Side-chain changes in a minibinder against an ABC transporter ATP-binding protein

The target was an ABC transporter ATP-binding protein from Lactobacillaceae, the kind of subunit that powers membrane transport by hydrolysing ATP. The site ran from a hydrophobic strand surface and a glycine-rich loop, across a partly polar middle, to a leucine-rich patch bordered by arginines.

The target sequence: MIIANKISKQIQLADHDVEILHETTIHAKTGEFLSVIGPSGSGKTTLLNCLSGLVKPTSGEVYIDGQCIQSLSAQKLAQLRRTTISTIFQSYNLLPALNVLDNVILPLRLNHQRISKVNVETLLGDLNFKASLSQFPSQLSGGEQQKVAIARTLVMHAKIIFADEPTGALDSMSREVIFQQLRELANNGVCIIMVTHDIEQAARTDRALILSDGHIVSEVERPSVDQLFTQMDSIRG

The starting design, a 74-residue minibinder with two helices: DDDDEDFRRKFELVKKEFEEFQRELEEAYKRLDDDGDDDDELEAFIELLAKFVFFRDLLHQLEEYLKSLDDDDE

The two are predicted to dock like this:
Amino acid sequence: MIIANKISKQIQLADHDVEILHETTIHAKTGEFLSVIGPSGSGKTTLLNCLSGLVKPTSGEVYIDGQCIQSLSAQKLAQLRRTTISTIFQSYNLLPALNVLDNVILPLRLNHQRISKVNVETLLGDLNFKASLSQFPSQLSGGEQQKVAIARTLVMHAKIIFADEPTGALDSMSREVIFQQLRELANNGVCIIMVTHDIEQAARTDRALILSDGHIVSEVERPSVDQLFTQMDSIRG
Amino acid sequence: DDDDEDFRRKFELVKKEFEEFQRELEEAYKRLDDDGDDDDELEAFIELLAKFVFFRDLLHQLEEYLKSLDDDDE
């Protein structure tokens, strides 16, 4: 499903370049729920954004279903990001000028597709969303905004989801509801790559990658909380 | 169409939001150029860059969508 071959990322500054992500090769299968954990500043967000095509790697290639995404035009890559792949952002990235309904249906509208308001209401109801569809992001809590962003992803029926701290703003009950939705999507064939600091959630994914200082330092299949805690504790010293 | 005109007005508001975000990205780059050794600042800049690309491409797609509605109306 996803192959990243020897990708790296540098930021060019006035007098020198800083390498955020060192040469990294990873893959993820159809239906695989992959977590990426590591300390703050370890390159997790950079890796996720390179895989999704939102950030161009300095070197290397990313393939989605055999298609090199660096070879796509900007328009075709953007189309891929509204049909086949979807991103759940840590900062939600809802359009403040659009109400809840308009934010959720936007990807479908851009593809000249329609969804009934009742179906949107049902979808948000399944996420335990209680606010009105006519409200704007400024009238919502962080947890409510995160649920709207997740619903926007769910209406797409994307094959691949890139999630950056998708439950970080939620209370414990909502966090479990959202995690179960992601787990079920993966069980039904969606490939999910989730950046998180939550070791307990990472231990419930199929595979965990541990990043430190821009390198993948460990990979754990069917991880346990104890394995991940030990790995993270050794990195921090 | 009333839905189409409402959406065009919302699009103009989205364009203004993008212009403000563009300034935020430029300021974040200046701070990074001064403090480029901070890993947290580097990750924050990459997050802002990803957000910039997302909204830039979204604005382009919204413009194309609105053009398609004009063709359908005629």

None of these binders was made or tested, so every structure and binding effect here is a prediction. Each candidate was built from, and compared with, the best design so far, called the parent.

We begin with D40E, in the binder's second helix. Checked in silico, it looked like a wash. The aspartate had hydrogen-bonded to target S40, which the longer glutamate only grazed. That bond may have mattered little, or new contacts elsewhere may have offset its loss. The parent stayed.

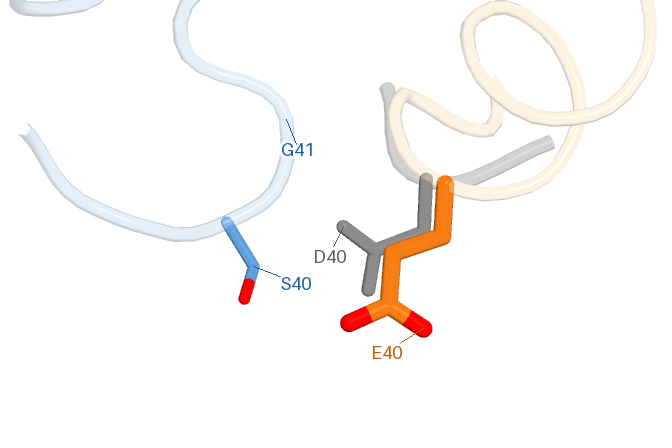
D40E beside target S40 and G41, with the old side chain in gray, the new one in orange and target residues in blue. Throughout, dashed lines are the polar contacts of just the one model drawn; the discussion ignores those that don't recur across predictions.

Next came V53N, midway along the same helix, and its predicted effect on affinity was beneficial. Valine had rested against target L54, whereas asparagine hydrogen-bonded to that residue's backbone. Even a hydrophobic residue has a polar backbone, and giving it a partner probably explained the gain. This candidate became the parent.

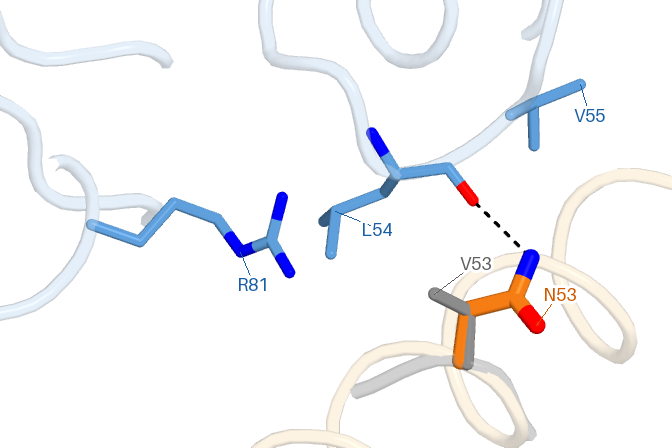
V53N with target L54, V55 and R81.

With K10E, I46W and A50Y made together, binding was predicted to be far poorer. In the parent, binder K10 formed a salt bridge with target D102, binder I46 nestled among target K9, I11, I20 and T46, and binder A50 met target N49. The candidate could not be placed reliably, so its contacts were unknown. Charge repulsion and crowding by the large rings were both plausible, but no single change could be blamed. All were dropped.

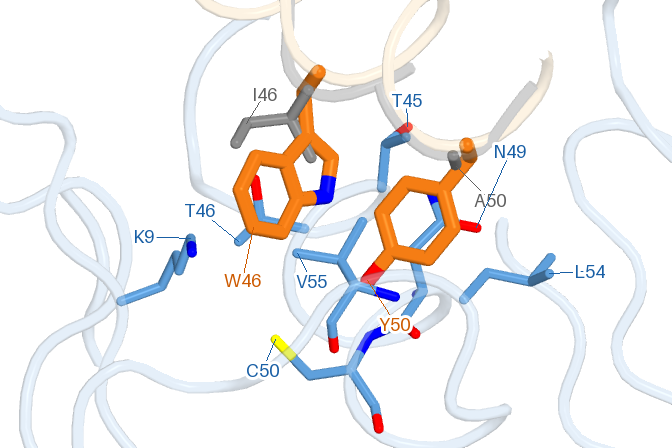
I46W and A50Y laid onto the parent's pose, with target K9, T45, T46, N49, C50, L54 and V55.

E43L, early in the second helix, looked like a downgrade when modelled. The glutamate had lain against the target's glycine-rich loop, hydrogen-bonding to the backbone of G43 and T46 and to the T46 side chain. Leucine merely leaned on target T45. Such loops typically cradle phosphate, so a carboxylate probably suited this one as a hydrocarbon could not. The glutamate stayed.

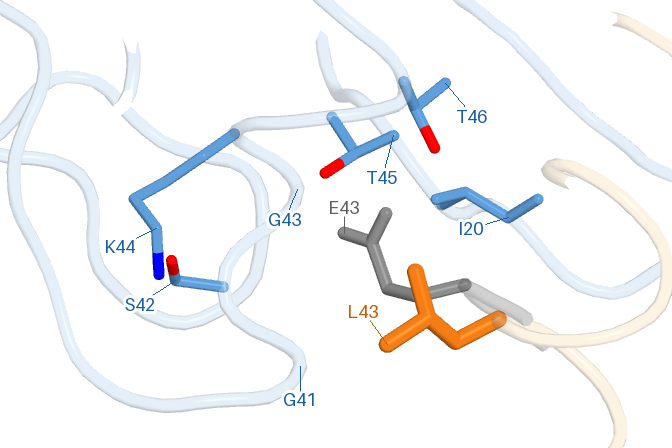
E43L with target I20 and the stretch from G41 to T46.

For E47R, one turn along, the computed effect on affinity was favorable. Glutamate had put a negative charge near target D164. Arginine formed a salt bridge with it instead, and also packed against and hydrogen-bonded to target T45 and Q90. Turning repulsion into attraction was the likely benefit, and the change was carried forward.

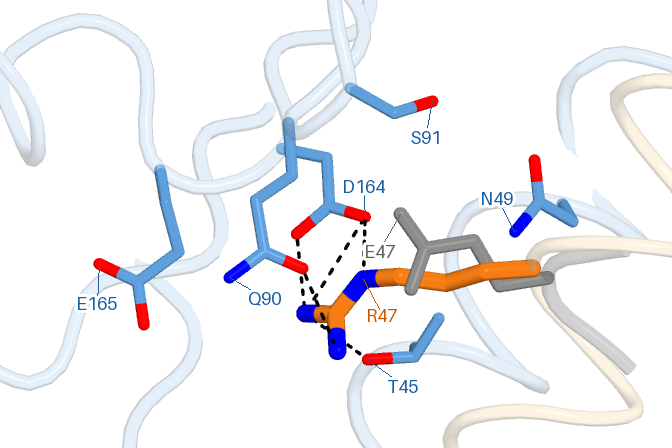
E47R among target T45, N49, Q90, S91, D164 and E165.

With D3E, at the start of the first helix, binding was expected to be comparable. Aspartate had hardly reached target R109, while glutamate made a salt bridge to it. Ion pairs near a helix end may earn little against competing water. The change was not kept.

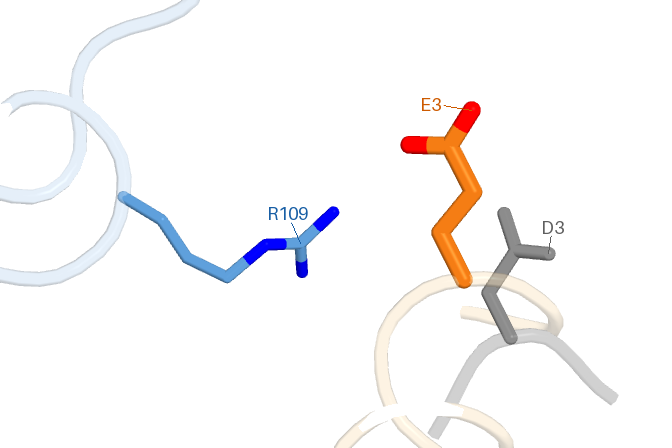
D3E with target R109.

Checked in silico, F54R in the second helix looked like a step down. Phenylalanine had packed against target F89 and N93. Arginine touched target L54 and F89 and hydrogen-bonded to the backbone of T87 and N93, but brought its charge close to target R152. Binder K51 and F55 also lost contact with target N93. Repulsion and disturbed packing seemed to outweigh the new bonds, and the parent stood.

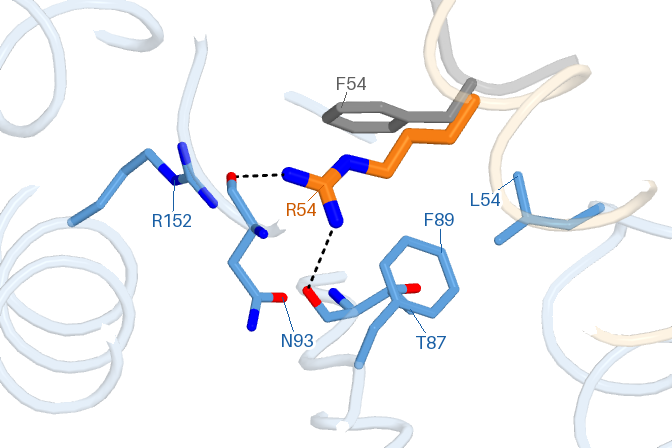
F54R with target L54, T87, F89, N93 and R152.

The next candidate combined F7L, D39P and K51E, and the predicted effect on affinity was beneficial. In the first helix, leucine kept the phenylalanine's contact with target R109 but not L106. Proline, often comfortable at the start of a helix, sat against target G41 as aspartate had. At binder position 51, lysine's contact with target N93 gave way to glutamate packing against F89 and hydrogen-bonding to S91. The credit could not be divided, and all three entered the parent.

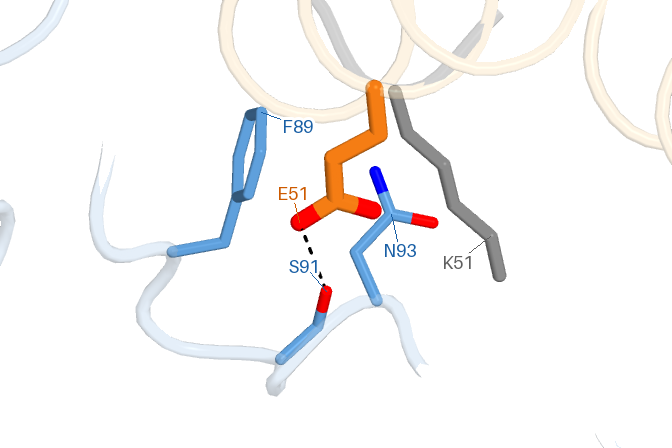
K51E with target F89, S91 and N93.

If D33A, N53T and F55R were made, binding was expected to stay much the same. Alanine gave up a hydrogen bond to the backbone of target A14. Threonine preserved the bond to the backbone of target L54 and added packing there. Arginine still lay against target L95, as phenylalanine had, and added hydrogen bonds to target N93 and the L94 backbone. The effects may have been small or may have cancelled, and none of the changes was kept.

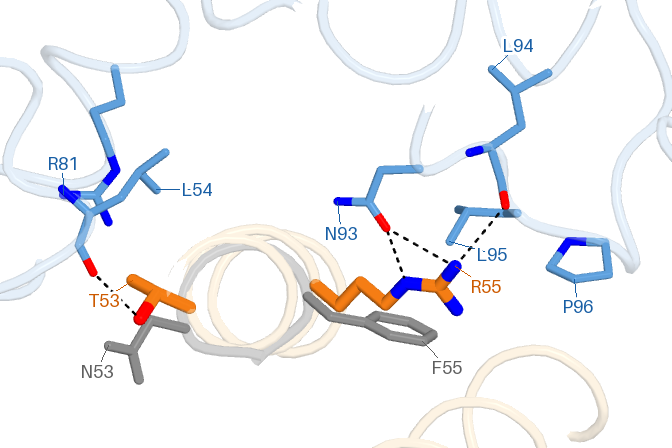
F55R and N53T with target L54, R81 and N93 through P96.

D33A alone, late in the first helix, also looked like a wash in silico. The packing and hydrogen bond at target A14 disappeared, leaving a faint touch on target L13. This suggested that the aspartate's contacts were dispensable. The parent was unchanged.

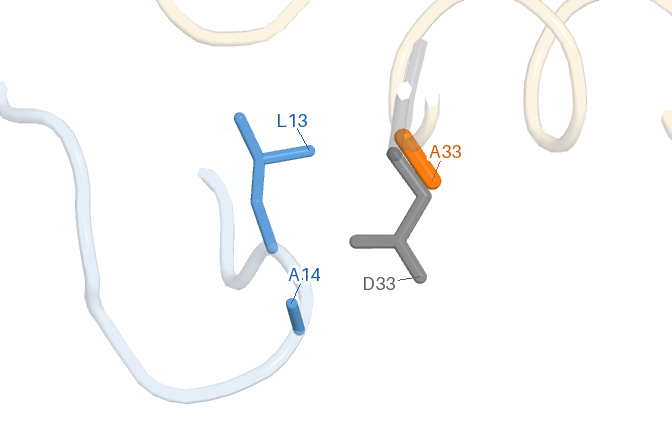
D33A beside target L13 and A14.

For E43D, F45A and L49W, all in the second helix, the modelled effect on affinity was detrimental. Binder E43 had hydrogen-bonded along the target backbone from G43 to T46, but the shorter aspartate bonded only to the G41 backbone. Alanine lost the phenylalanine's contact with target I11, and tryptophan lay against target K9 where leucine had met V55. A weaker hold on the loop would agree with E43L, though any of these changes could have contributed. The set was discarded.

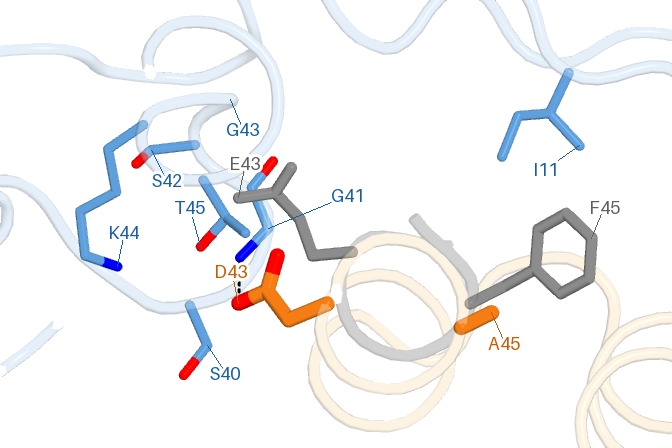
E43D and F45A with target I11 and S40 through T45.

With E17L, A50M and F54Y, binding was predicted to be much poorer. In the first helix, leucine lost the glutamate's hydrogen bond to the backbone of target A97 and only brushed L95 and P96. Methionine kept the alanine's contacts with target N49 and L54 and reached F89, while tyrosine retained target F89 and N93 but lost L54. The missing bond, crowding or a poorly accommodated hydroxyl might each have been responsible. The parent remained.

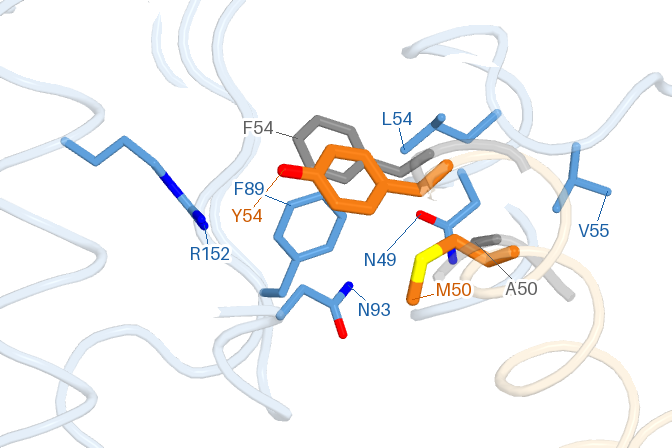
A50M and F54Y with target N49, L54, V55, F89, N93 and R152.

Checked computationally, Q61G, late in the second helix, looked about even. Glutamine had packed against target A78 and R82 and hydrogen-bonded to R82, whereas glycine scarcely met the target. Binder E51 and F54 gained contacts, but these did not clearly explain why the loss was tolerated. Glutamine was retained.

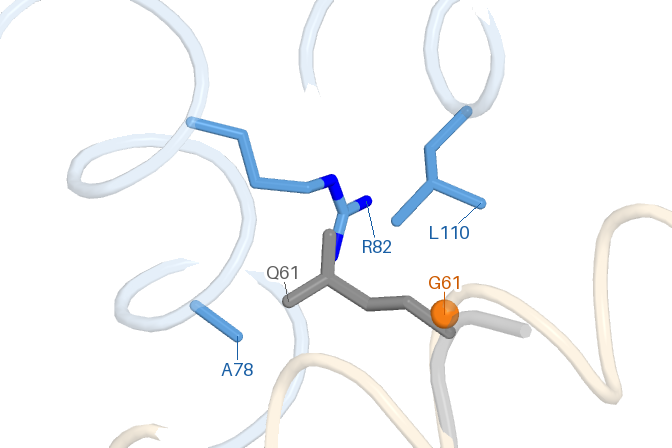
Q61G with target A78, R82 and L110.

D3E was then tried on the current parent, with no appreciable effect on affinity predicted. Both residues hydrogen-bonded through their backbone to target R109, and glutamate added a salt bridge to target R114. Again an extra ion pair here seemed worth little, and it was not adopted.

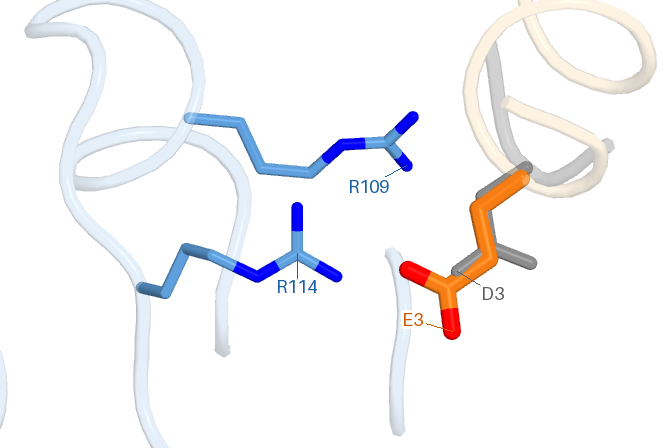
D3E with target R109 and R114.

If D1N, L42R and H60E were made, binding was expected to be comparable. Binder positions 1 and 60 had no lasting contact with the target before or after. Binder L42 had packed against target I11, V18 and I20, and arginine kept only V18. New hydrogen bonds from binder E43 to target S40 and G41 may have compensated. The parent stayed.

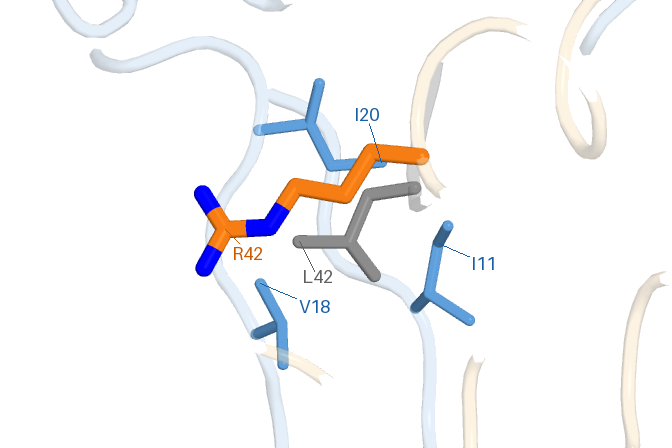
L42R with target I11, V18 and I20.

The best design overall therefore carried F7L, D39P, E47R, K51E and V53N. It was predicted to bind far better than the starting design, and its interface was modelled with confidence.

Its sequence: DDDDEDLRRKFELVKKEFEEFQRELEEAYKRLDDDGDDPDELEAFIRLLAEFNFFRDLLHQLEEYLKSLDDDDE

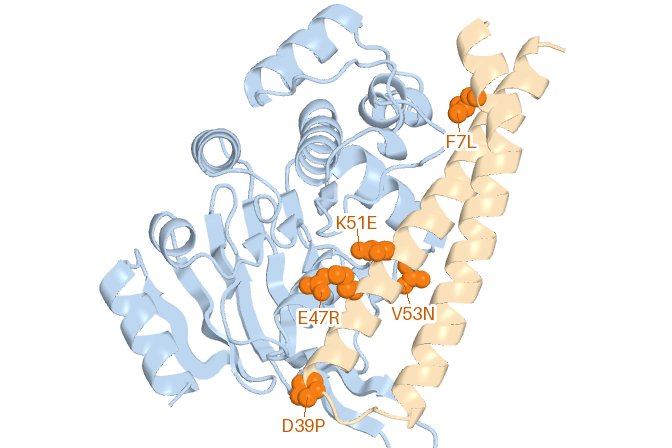
The whole final complex, with the target in pale blue, the binder in pale orange and side chains that differ from the start as orange spheres.

So what did this target want? The predictions most clearly favored four features of the binder's second helix: glutamate at 43 to hydrogen-bond with the glycine-rich loop, arginine at 47 opposite target D164, a small polar residue such as asparagine at 53 for the backbone of target L54, and phenylalanine at 54 against target F89. Binder L7, P39 and E51 were favored only as a group.

Hydrophobic packing flanked this core, with binder L32, F45 and I46 around target I11, and binder L58, L62 and Y65 on the leucine-rich patch, although none was changed alone. Combined changes also suggested keeping binder position 50 small, 46 aliphatic and 17 able to hydrogen-bond to the backbone of target A97.

The predictions argued against removing, and possibly shortening, the acid at binder position 43, and against placing like charges beside target D164 or R152. Extra salt bridges from binder position 3 brought no predicted gain, so the better prospects lay in matching charge and backbone hydrogen bonds at the center of the site.